User: The target is a putative auto-transporter adhesin head GIN domain-containing protein from Hyphomonadaceae, possibly just one domain of it.

Target sequence: MRKSVIIASSIAAFALSASLYSASADTTQVYNLSGFDELDISAGVSVKFVRAPQHSITADFERGGPEDVKVRLDGDRLYLSRKSTKGWGNKVRVKFTVTGPELNEIEASSGSSLLAEGLESGPMEIDVSSGAAVSVHGACTRLEVKASSGGSANAKGLTCETVQAKASSGGSVKAYASDAASSKTSSGGSVDIYGNPESRSANKSMSGGSTAFHGG

Starting minibinder, 92 residues: MEKLYKFLRKFLSEAFKDPEFKKEFKEFLEEYKRYLEEDDPNKKYILIQKVMKFLAQYMDPEEIDELLSLLMEVSEEEMEELYEFMKEEYNQ

Co-folded model of the target and the binder:
Amino acid sequence: MRKSVIIASSIAAFALSASLYSASADTTQVYNLSGFDELDISAGVSVKFVRAPQHSITADFERGGPEDVKVRLDGDRLYLSRKSTKGWGNKVRVKFTVTGPELNEIEASSGSSLLAEGLESGPMEIDVSSGAAVSVHGACTRLEVKASSGGSANAKGLTCETVQAKASSGGSVKAYASDAASSKTSSGGSVDIYGNPESRSANKSMSGGSTAFHGG
Amino acid sequence: MEKLYKFLRKFLSEAFKDPEFKKEFKEFLEEYKRYLEEDDPNKKYILIQKVMKFLAQYMDPEEIDELLSLLMEVSEEEMEELYEFMKEEYNQ
Repeated sequence: MRKSVIIASSIAAFALSASLYSASADTTQVYNLSGFDELDISAGVSVKFVRAPQHSITADFERGGPEDVKVRLDGDRLYLSRKSTKGWGNKVRVKFTVTGPELNEIEASSGSSLLAEGLESGPMEIDVSSGAAVSVHGACTRLEVKASSGGSANAKGLTCETVQAKASSGGSVKAYASDAASSKTSSGGSVDIYGNPESRSANKSMSGGSTAFHGG
Repeated sequence: MEKLYKFLRKFLSEAFKDPEFKKEFKEFLEEYKRYLEEDDPNKKYILIQKVMKFLAQYMDPEEIDELLSLLMEVSEEEMEELYEFMKEEYNQ
């Protein structure tokens, strides 16, 4: 909720209308939800996650408002998306900023984007599809990452001990593994593994794809 | 390509009425062209990702799904034709 009125200002409403606040055309909404460590984003939303001790969720609207997005917590999974609207003038433009002590599972689809920073995780799962893009930074012990249908997962900045990567249908994965990595690719999928792991394997299906292992 | 062009023309005709969108679209076109000229074996899919990243934020979920479906059918050589189409729409 934004500040909106001045004391006793009921009377001077017109003088203040400058509107009143302007408050910027931009609107900020806070959601009081906690307990999540999984994130599911879709429908073109832009999300930044930063690891922090407290859960917080804020949405900054350049266009539209809270009635135009879906924010839902189901168990440990936070869903962030946009509602269908009609006509150009009703399209929402929103950026979510999310914090929490853990983020262990990420699903991004339908053109959404996520930048996640400061992750410290044991097992981590990332699934990116339908033209979505995810970039993650931090550390983990075991990463499972999948990219498909033009999705892009850039986990090069997430230093993990082991990585299992799959890329198909034009999906692209970049990941870092210090000890072991395996990949499966098909249909134009691309996997790039960094960190020069000692144990490595790559399985390419008959429909193509590529895996490259890069030194440190 | 005809279905993709019809979809895009319908969308862009409304979107270009917004001066801010039109300004951002010009920047997007410059980025698309720059990458179109690179020698990258994954060029098609990277260009699709760039189109989705830019346009999806302006579309409803159903529009996003349709756009992706249409883009995935475009061949690598047709990605240059797509650029020329979008440039022509911008200049109208």

Where do they meet?

Expert: The site spans a row of target loops rich in serine and glycine, a neighbouring loop carrying Trp88, and strands bearing Arg63, Arg82 and Arg93. Binder helices 3 and 4 and their connecting loop cover most of it, while helices 1 and 2 sit near target Trp88. All structures and outcomes here are computed, and none is measured.

User: What does I64L do in binder helix 4?

Expert: Computed binding stays about level, so the starting design remains the baseline. Binder Ile64 rests against target Ala43 and Ser110, whereas leucine keeps only Ser110. A similarly sized hydrophobic residue seems an adequate substitute.

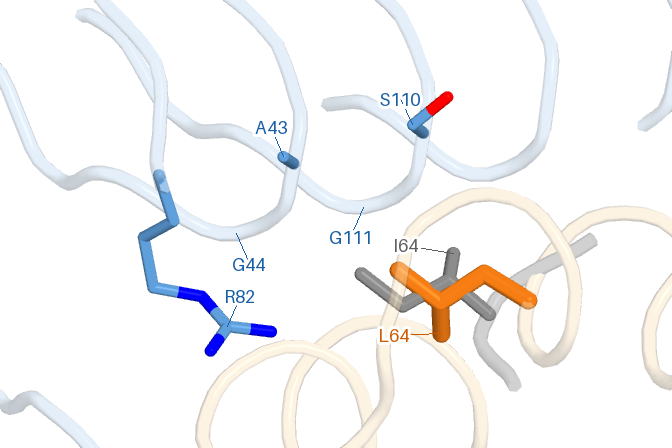
I64L near target Ala43 and Ser110, with the old side chain gray, the new one orange and target residues blue. Dashes in these pictures mark polar contacts in a single prediction; the discussion ignores those that don't recur across predictions.

User: And Y58D, in helix 3?

Expert: There is little change in computed binding, and the edit is not kept. Binder Tyr58 lies against target Trp88 and Arg93, hydrogen bonding to the latter. Aspartate still touches Trp88 and forms salt bridges with target Arg63 and Arg93, so charge pairing may offset the lost ring.

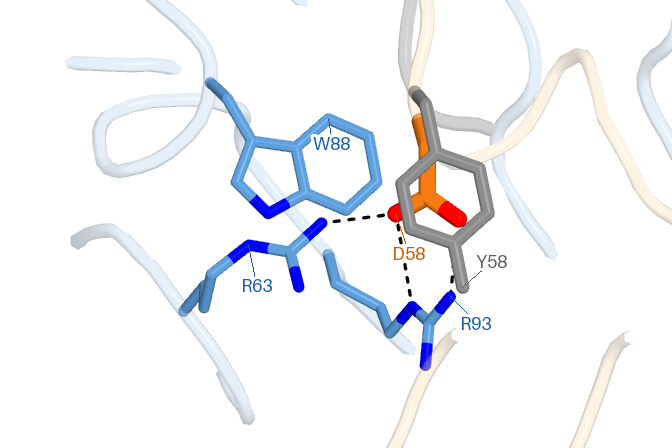
Y58D with target Arg63, Trp88 and Arg93.

User: What about A56R in the same helix?

Expert: Computed binding goes down, so alanine stays. Binder Ala56 sits against target Gly111, and its backbone hydrogen bonds to target Arg82. The mutant cannot be placed reliably, so crowding by the long arginine is only a plausible explanation.

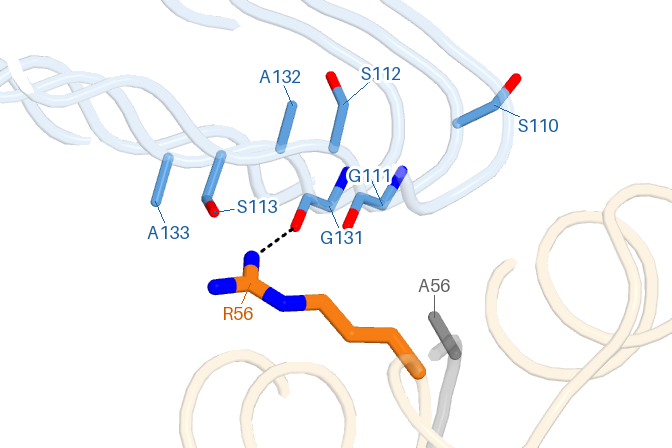
A56R beside target Ser110, Gly111 and Ser112.

User: How does K53Q, also in helix 3, fare?

Expert: It raises computed binding and becomes the baseline. Binder Lys53 has no stable partner, but glutamine hydrogen bonds to the backbone of target Gly111, Ser112 and Gly131. An amide both donates and accepts hydrogen bonds, which probably suits loops whose small side chains leave the backbone accessible.

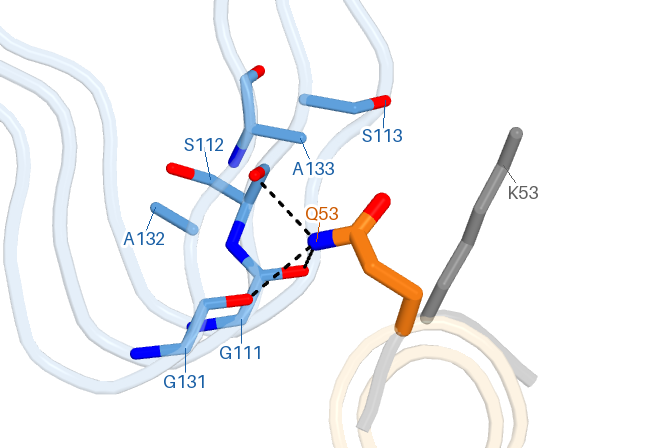
K53Q with target Gly111, Ser112 and Gly131.

User: What if that glutamine then changes, with Q53M?

Expert: Computed binding falls, and the baseline keeps Gln53. Methionine touches target Ser113 and Ala133 but gives up the backbone hydrogen bonds, suggesting that polar pairing is worth more here than nonpolar contact.

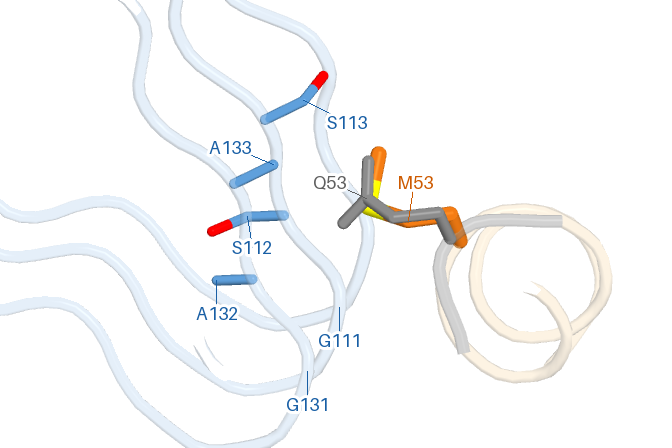
Q53M with target Gly111, Ser113 and Ala133.

User: What happens with E63H in helix 4?

Expert: Computed binding goes up sharply, and this edit joins K53Q in the baseline. Binder Glu63 forms a salt bridge with target Lys91. Histidine instead hydrogen bonds to the backbone of target Gly87 and lies against Trp88, a double role that suits a polar ring. Binder Phe7, Lys10 and Glu14 also come to touch that tryptophan as Ala15 and Asp18 leave it, so this rearrangement may contribute.

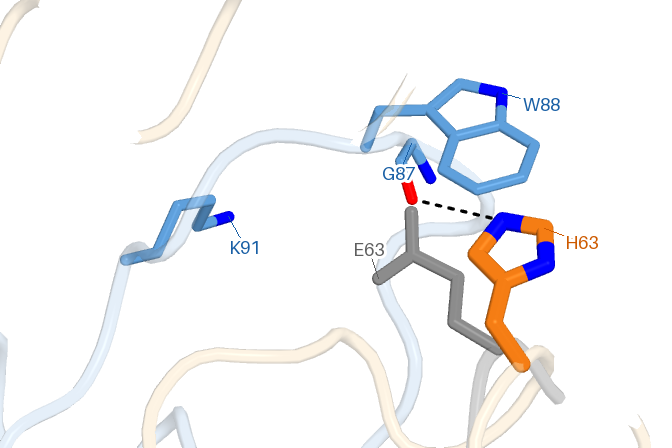
E63H with target Gly87, Trp88 and Lys91.

User: And its neighbour, E62D?

Expert: Computed binding holds roughly steady, leaving the baseline as it is. Binder Glu62 touches target Lys86 and pairs with its charge, while the shorter aspartate hydrogen bonds to target Ser84. The exchange looks about even.

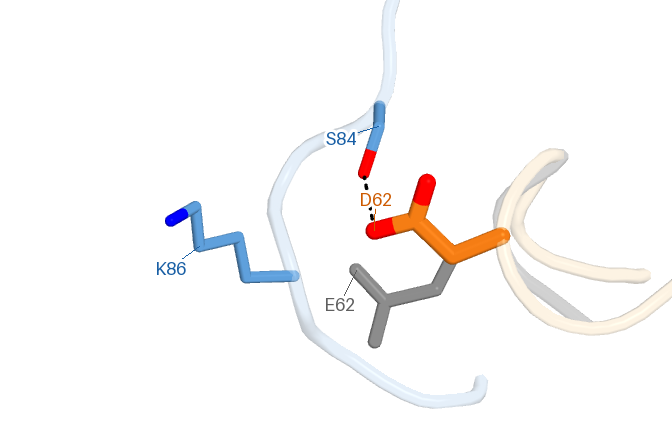
E62D with target Ser84 and Lys86.

User: What does I64A do?

Expert: It sends computed binding far down and is discarded. Alanine loses the isoleucine's contacts with target Ala43 and Ser110, and the binder shifts. Its helix 3 also loses contacts with target Gly111, Gly131 and Gly150. Given the earlier tolerance of leucine, hydrophobic bulk here probably helps seat the binder.

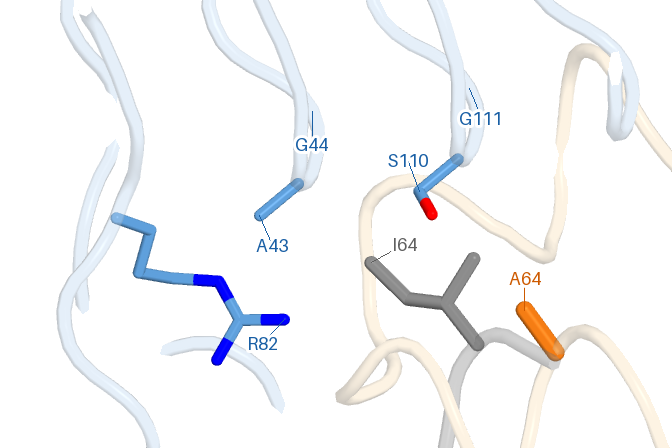
I64A with target Ala43, Ser110 and Gly111.

User: How about H63M?

Expert: Computed binding drops steeply, so binder His63 stays. Methionine only grazes target Gly87, with neither the hydrogen bond nor the contact with target Trp88. A flexible nonpolar chain apparently cannot replace the polar ring.

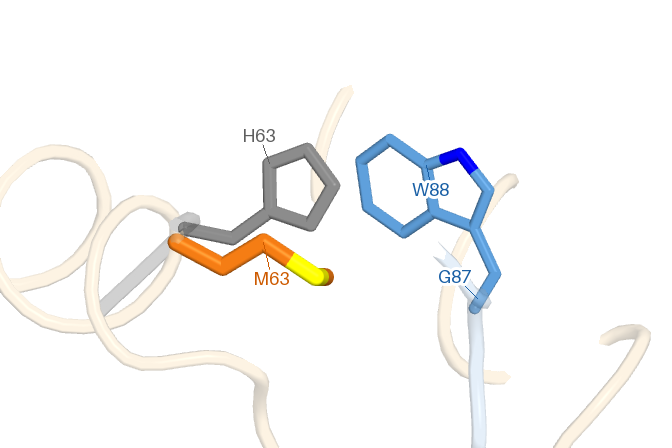
H63M near target Gly87 and Trp88, with the old binder laid onto the new pose.

User: What comes of Y45F in helix 3?

Expert: This mutant roughly matches the baseline in computed binding and is not adopted. Binder Tyr45 touches target Gly170, and phenylalanine touches both Gly170 and Gly188. The hydroxyl appears dispensable.

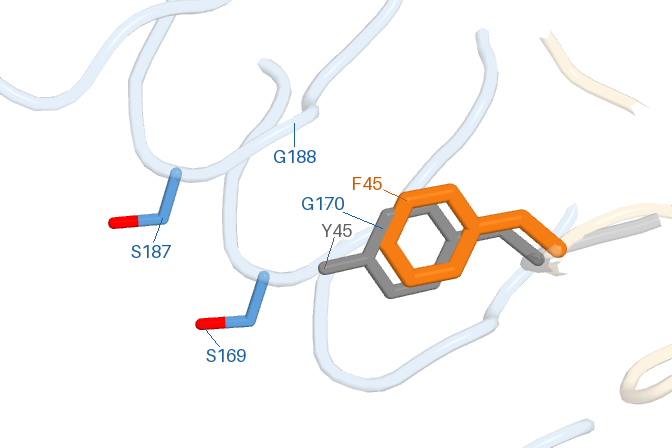
Y45F with target Gly170 and Gly188.

User: And N42Y, in the loop before helix 3?

Expert: Computed binding hardly moves, so asparagine remains. Binder Asn42 just brushes target Gly188 and Ser190, whereas tyrosine rests on Ser190 and hydrogen bonds to target Ser210. Losses elsewhere may cancel that gain, including the salt bridge from binder Glu62 to target Lys86.

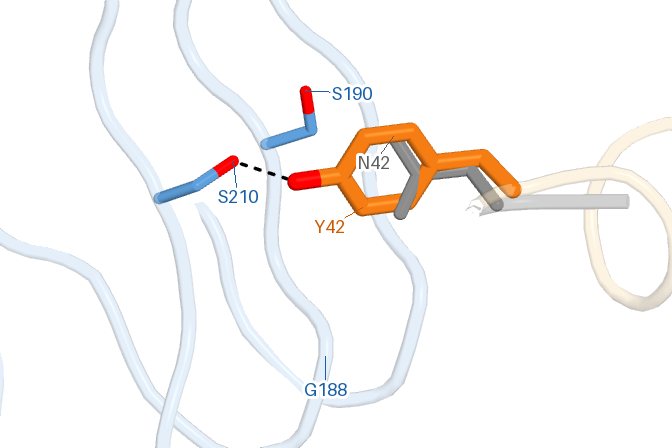
N42Y with target Gly188, Ser190 and Ser210.

User: What about L68N in helix 4?

Expert: Computed binding goes up, making the baseline K53Q/E63H/L68N. Asparagine keeps the leucine's contact with target Ser130 and adds a hydrogen bond to the backbone of target Ser149. Again an amide seems to suit an exposed loop, though new backbone hydrogen bonds from binder Gln57 and Tyr58 to target Asn90 may also help.

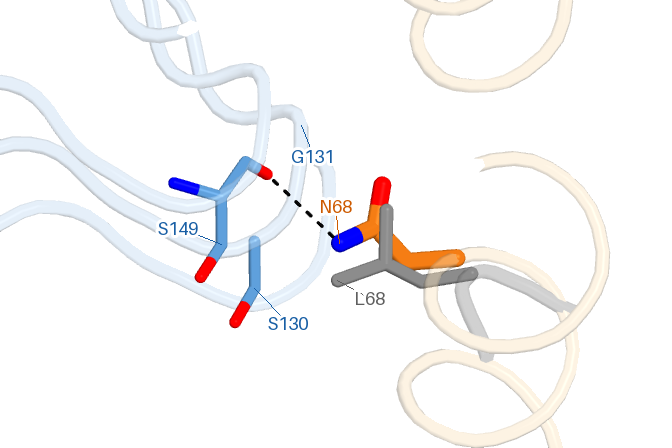
L68N with target Ser130 and Ser149.

User: How does D60N, between helices 3 and 4, fare?

Expert: It leaves computed binding about the same and is not carried forward. Binder Asp60 hydrogen bonds along the target loop at Ser84, Thr85, Lys86 and Trp88. Asparagine bonds to the backbone of target Thr85, Gly87 and Trp88, so a short polar side chain may matter more than the charge.

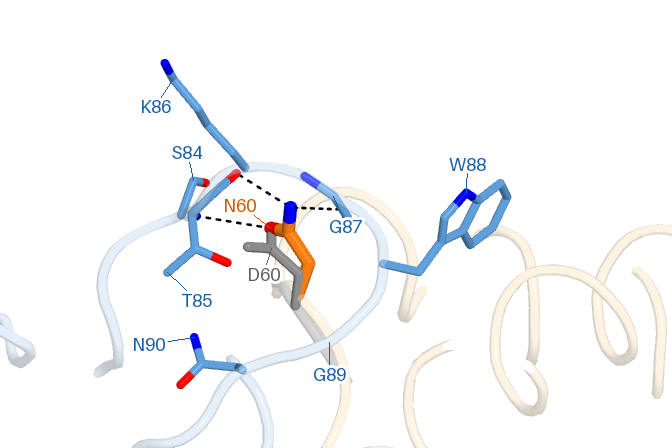
D60N with the target loop from Ser84 to Asn90.

User: What does A56I do?

Expert: Computed binding goes down a long way, and the baseline retains Ala56. Isoleucine preserves the contacts with target Arg82 and Gly111. However, binder Gln53 loses its hydrogen bond to target Gly111, and binder Met52 and Tyr45 lose touch with target Gly131 and Gly188, respectively. Together with the arginine mutant, this suggests that extra bulk keeps helix 3 from lying close.

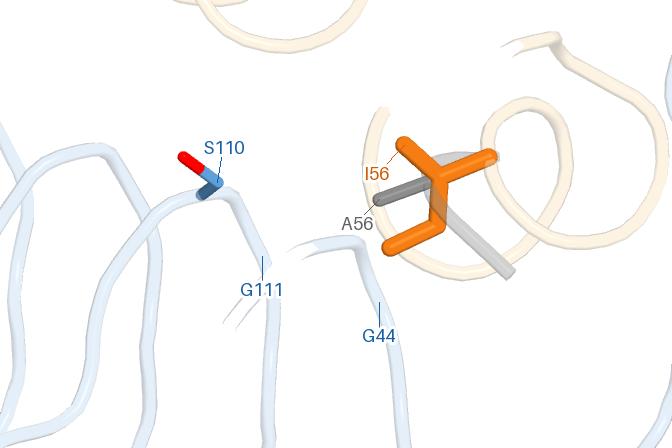
A56I with target Gly44, Ser110 and Gly111.

User: And P61D, at the start of helix 4?

Expert: The result is a large fall in computed binding, so proline stays. Binder Pro61 nestles against target Ala43, Arg82, Lys83 and Ser84. The mutant's placement is too uncertain to read contacts from, but a charged aspartate may lack the fit and rigidity of the ring.

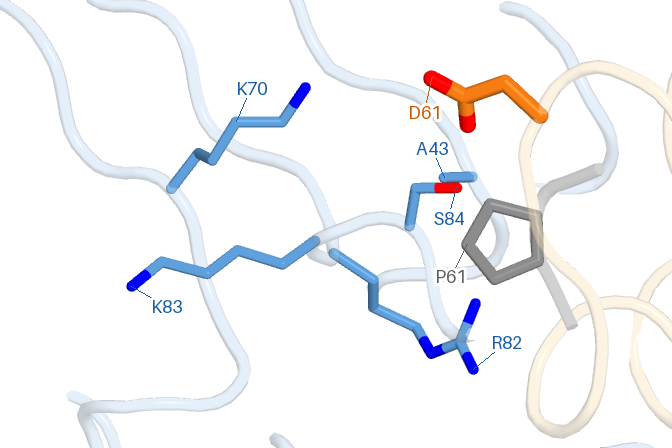
P61D with target Ala43, Arg82, Lys83 and Ser84.

User: What happens with Y45N?

Expert: Computed binding is essentially unchanged, and the baseline stands. Binder Tyr45 now touches target Gly170 and Gly188, while asparagine reaches only Gly170. Even the aromatic ring seems optional here.

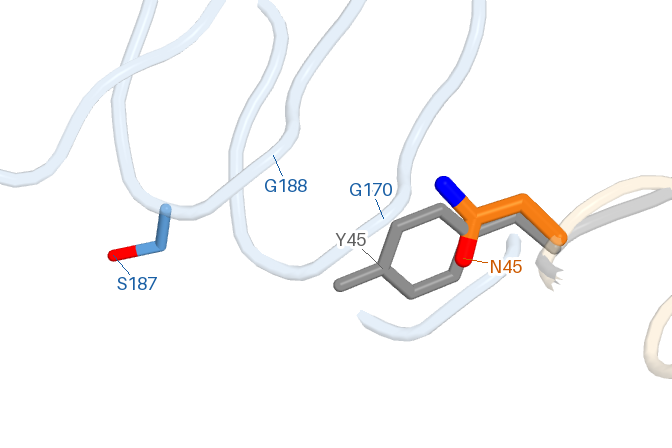
Y45N with target Gly170 and Gly188.

User: How about F7L in helix 1?

Expert: It makes no clear difference to computed binding and is not kept. Binder Phe7 and its leucine replacement both lean on target Trp88, so either hydrophobic side chain appears to serve.

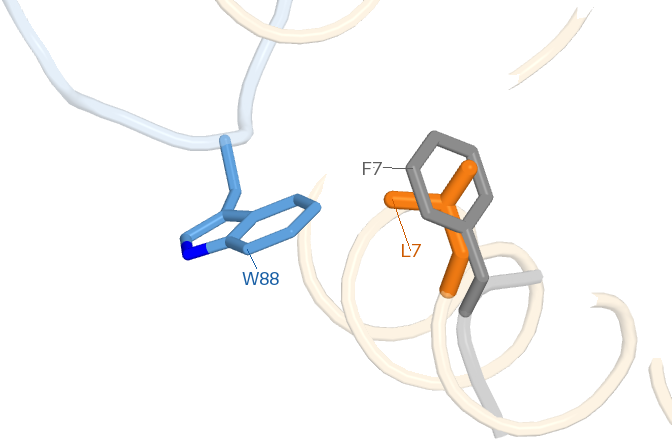
F7L with target Trp88.

User: Which design comes out best overall?

Expert: K53Q/E63H/L68N does, with computed binding far above the start and a confidently predicted interface.

Final sequence: MEKLYKFLRKFLSEAFKDPEFKKEFKEFLEEYKRYLEEDDPNKKYILIQKVMQFLAQYMDPEHIDELNSLLMEVSEEEMEELYEFMKEEYNQ

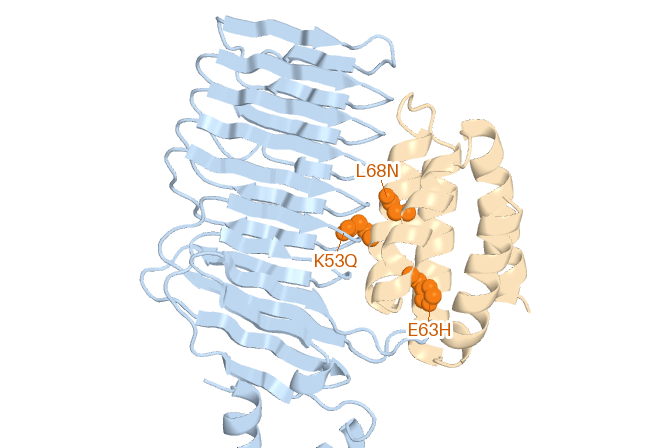
The final complex, with the target pale blue, the binder pale orange and the K53Q/E63H/L68N side chains as orange spheres.

User: So what does this target want from a binder?

Expert: The predictions favor polar side chains that hydrogen bond to the backbone of the target's loops. Binder Gln53 does this at target Gly111, Ser112 and Gly131, and binder Asn68 at target Ser149. Binder His63 does it at target Gly87 while also lying against Trp88.

They also favor a close fit, with a small alanine at binder position 56, proline at 61, and isoleucine or leucine at 64. Binder positions 7, 42, 45, 58, 60 and 62 tolerate the substitutions tried, without clear gain. To preserve predicted binding, avoid bulk at 56, aspartate at 61, trimming 64 to alanine, and methionine in place of the hydrogen bonding side chains at 53 and 63.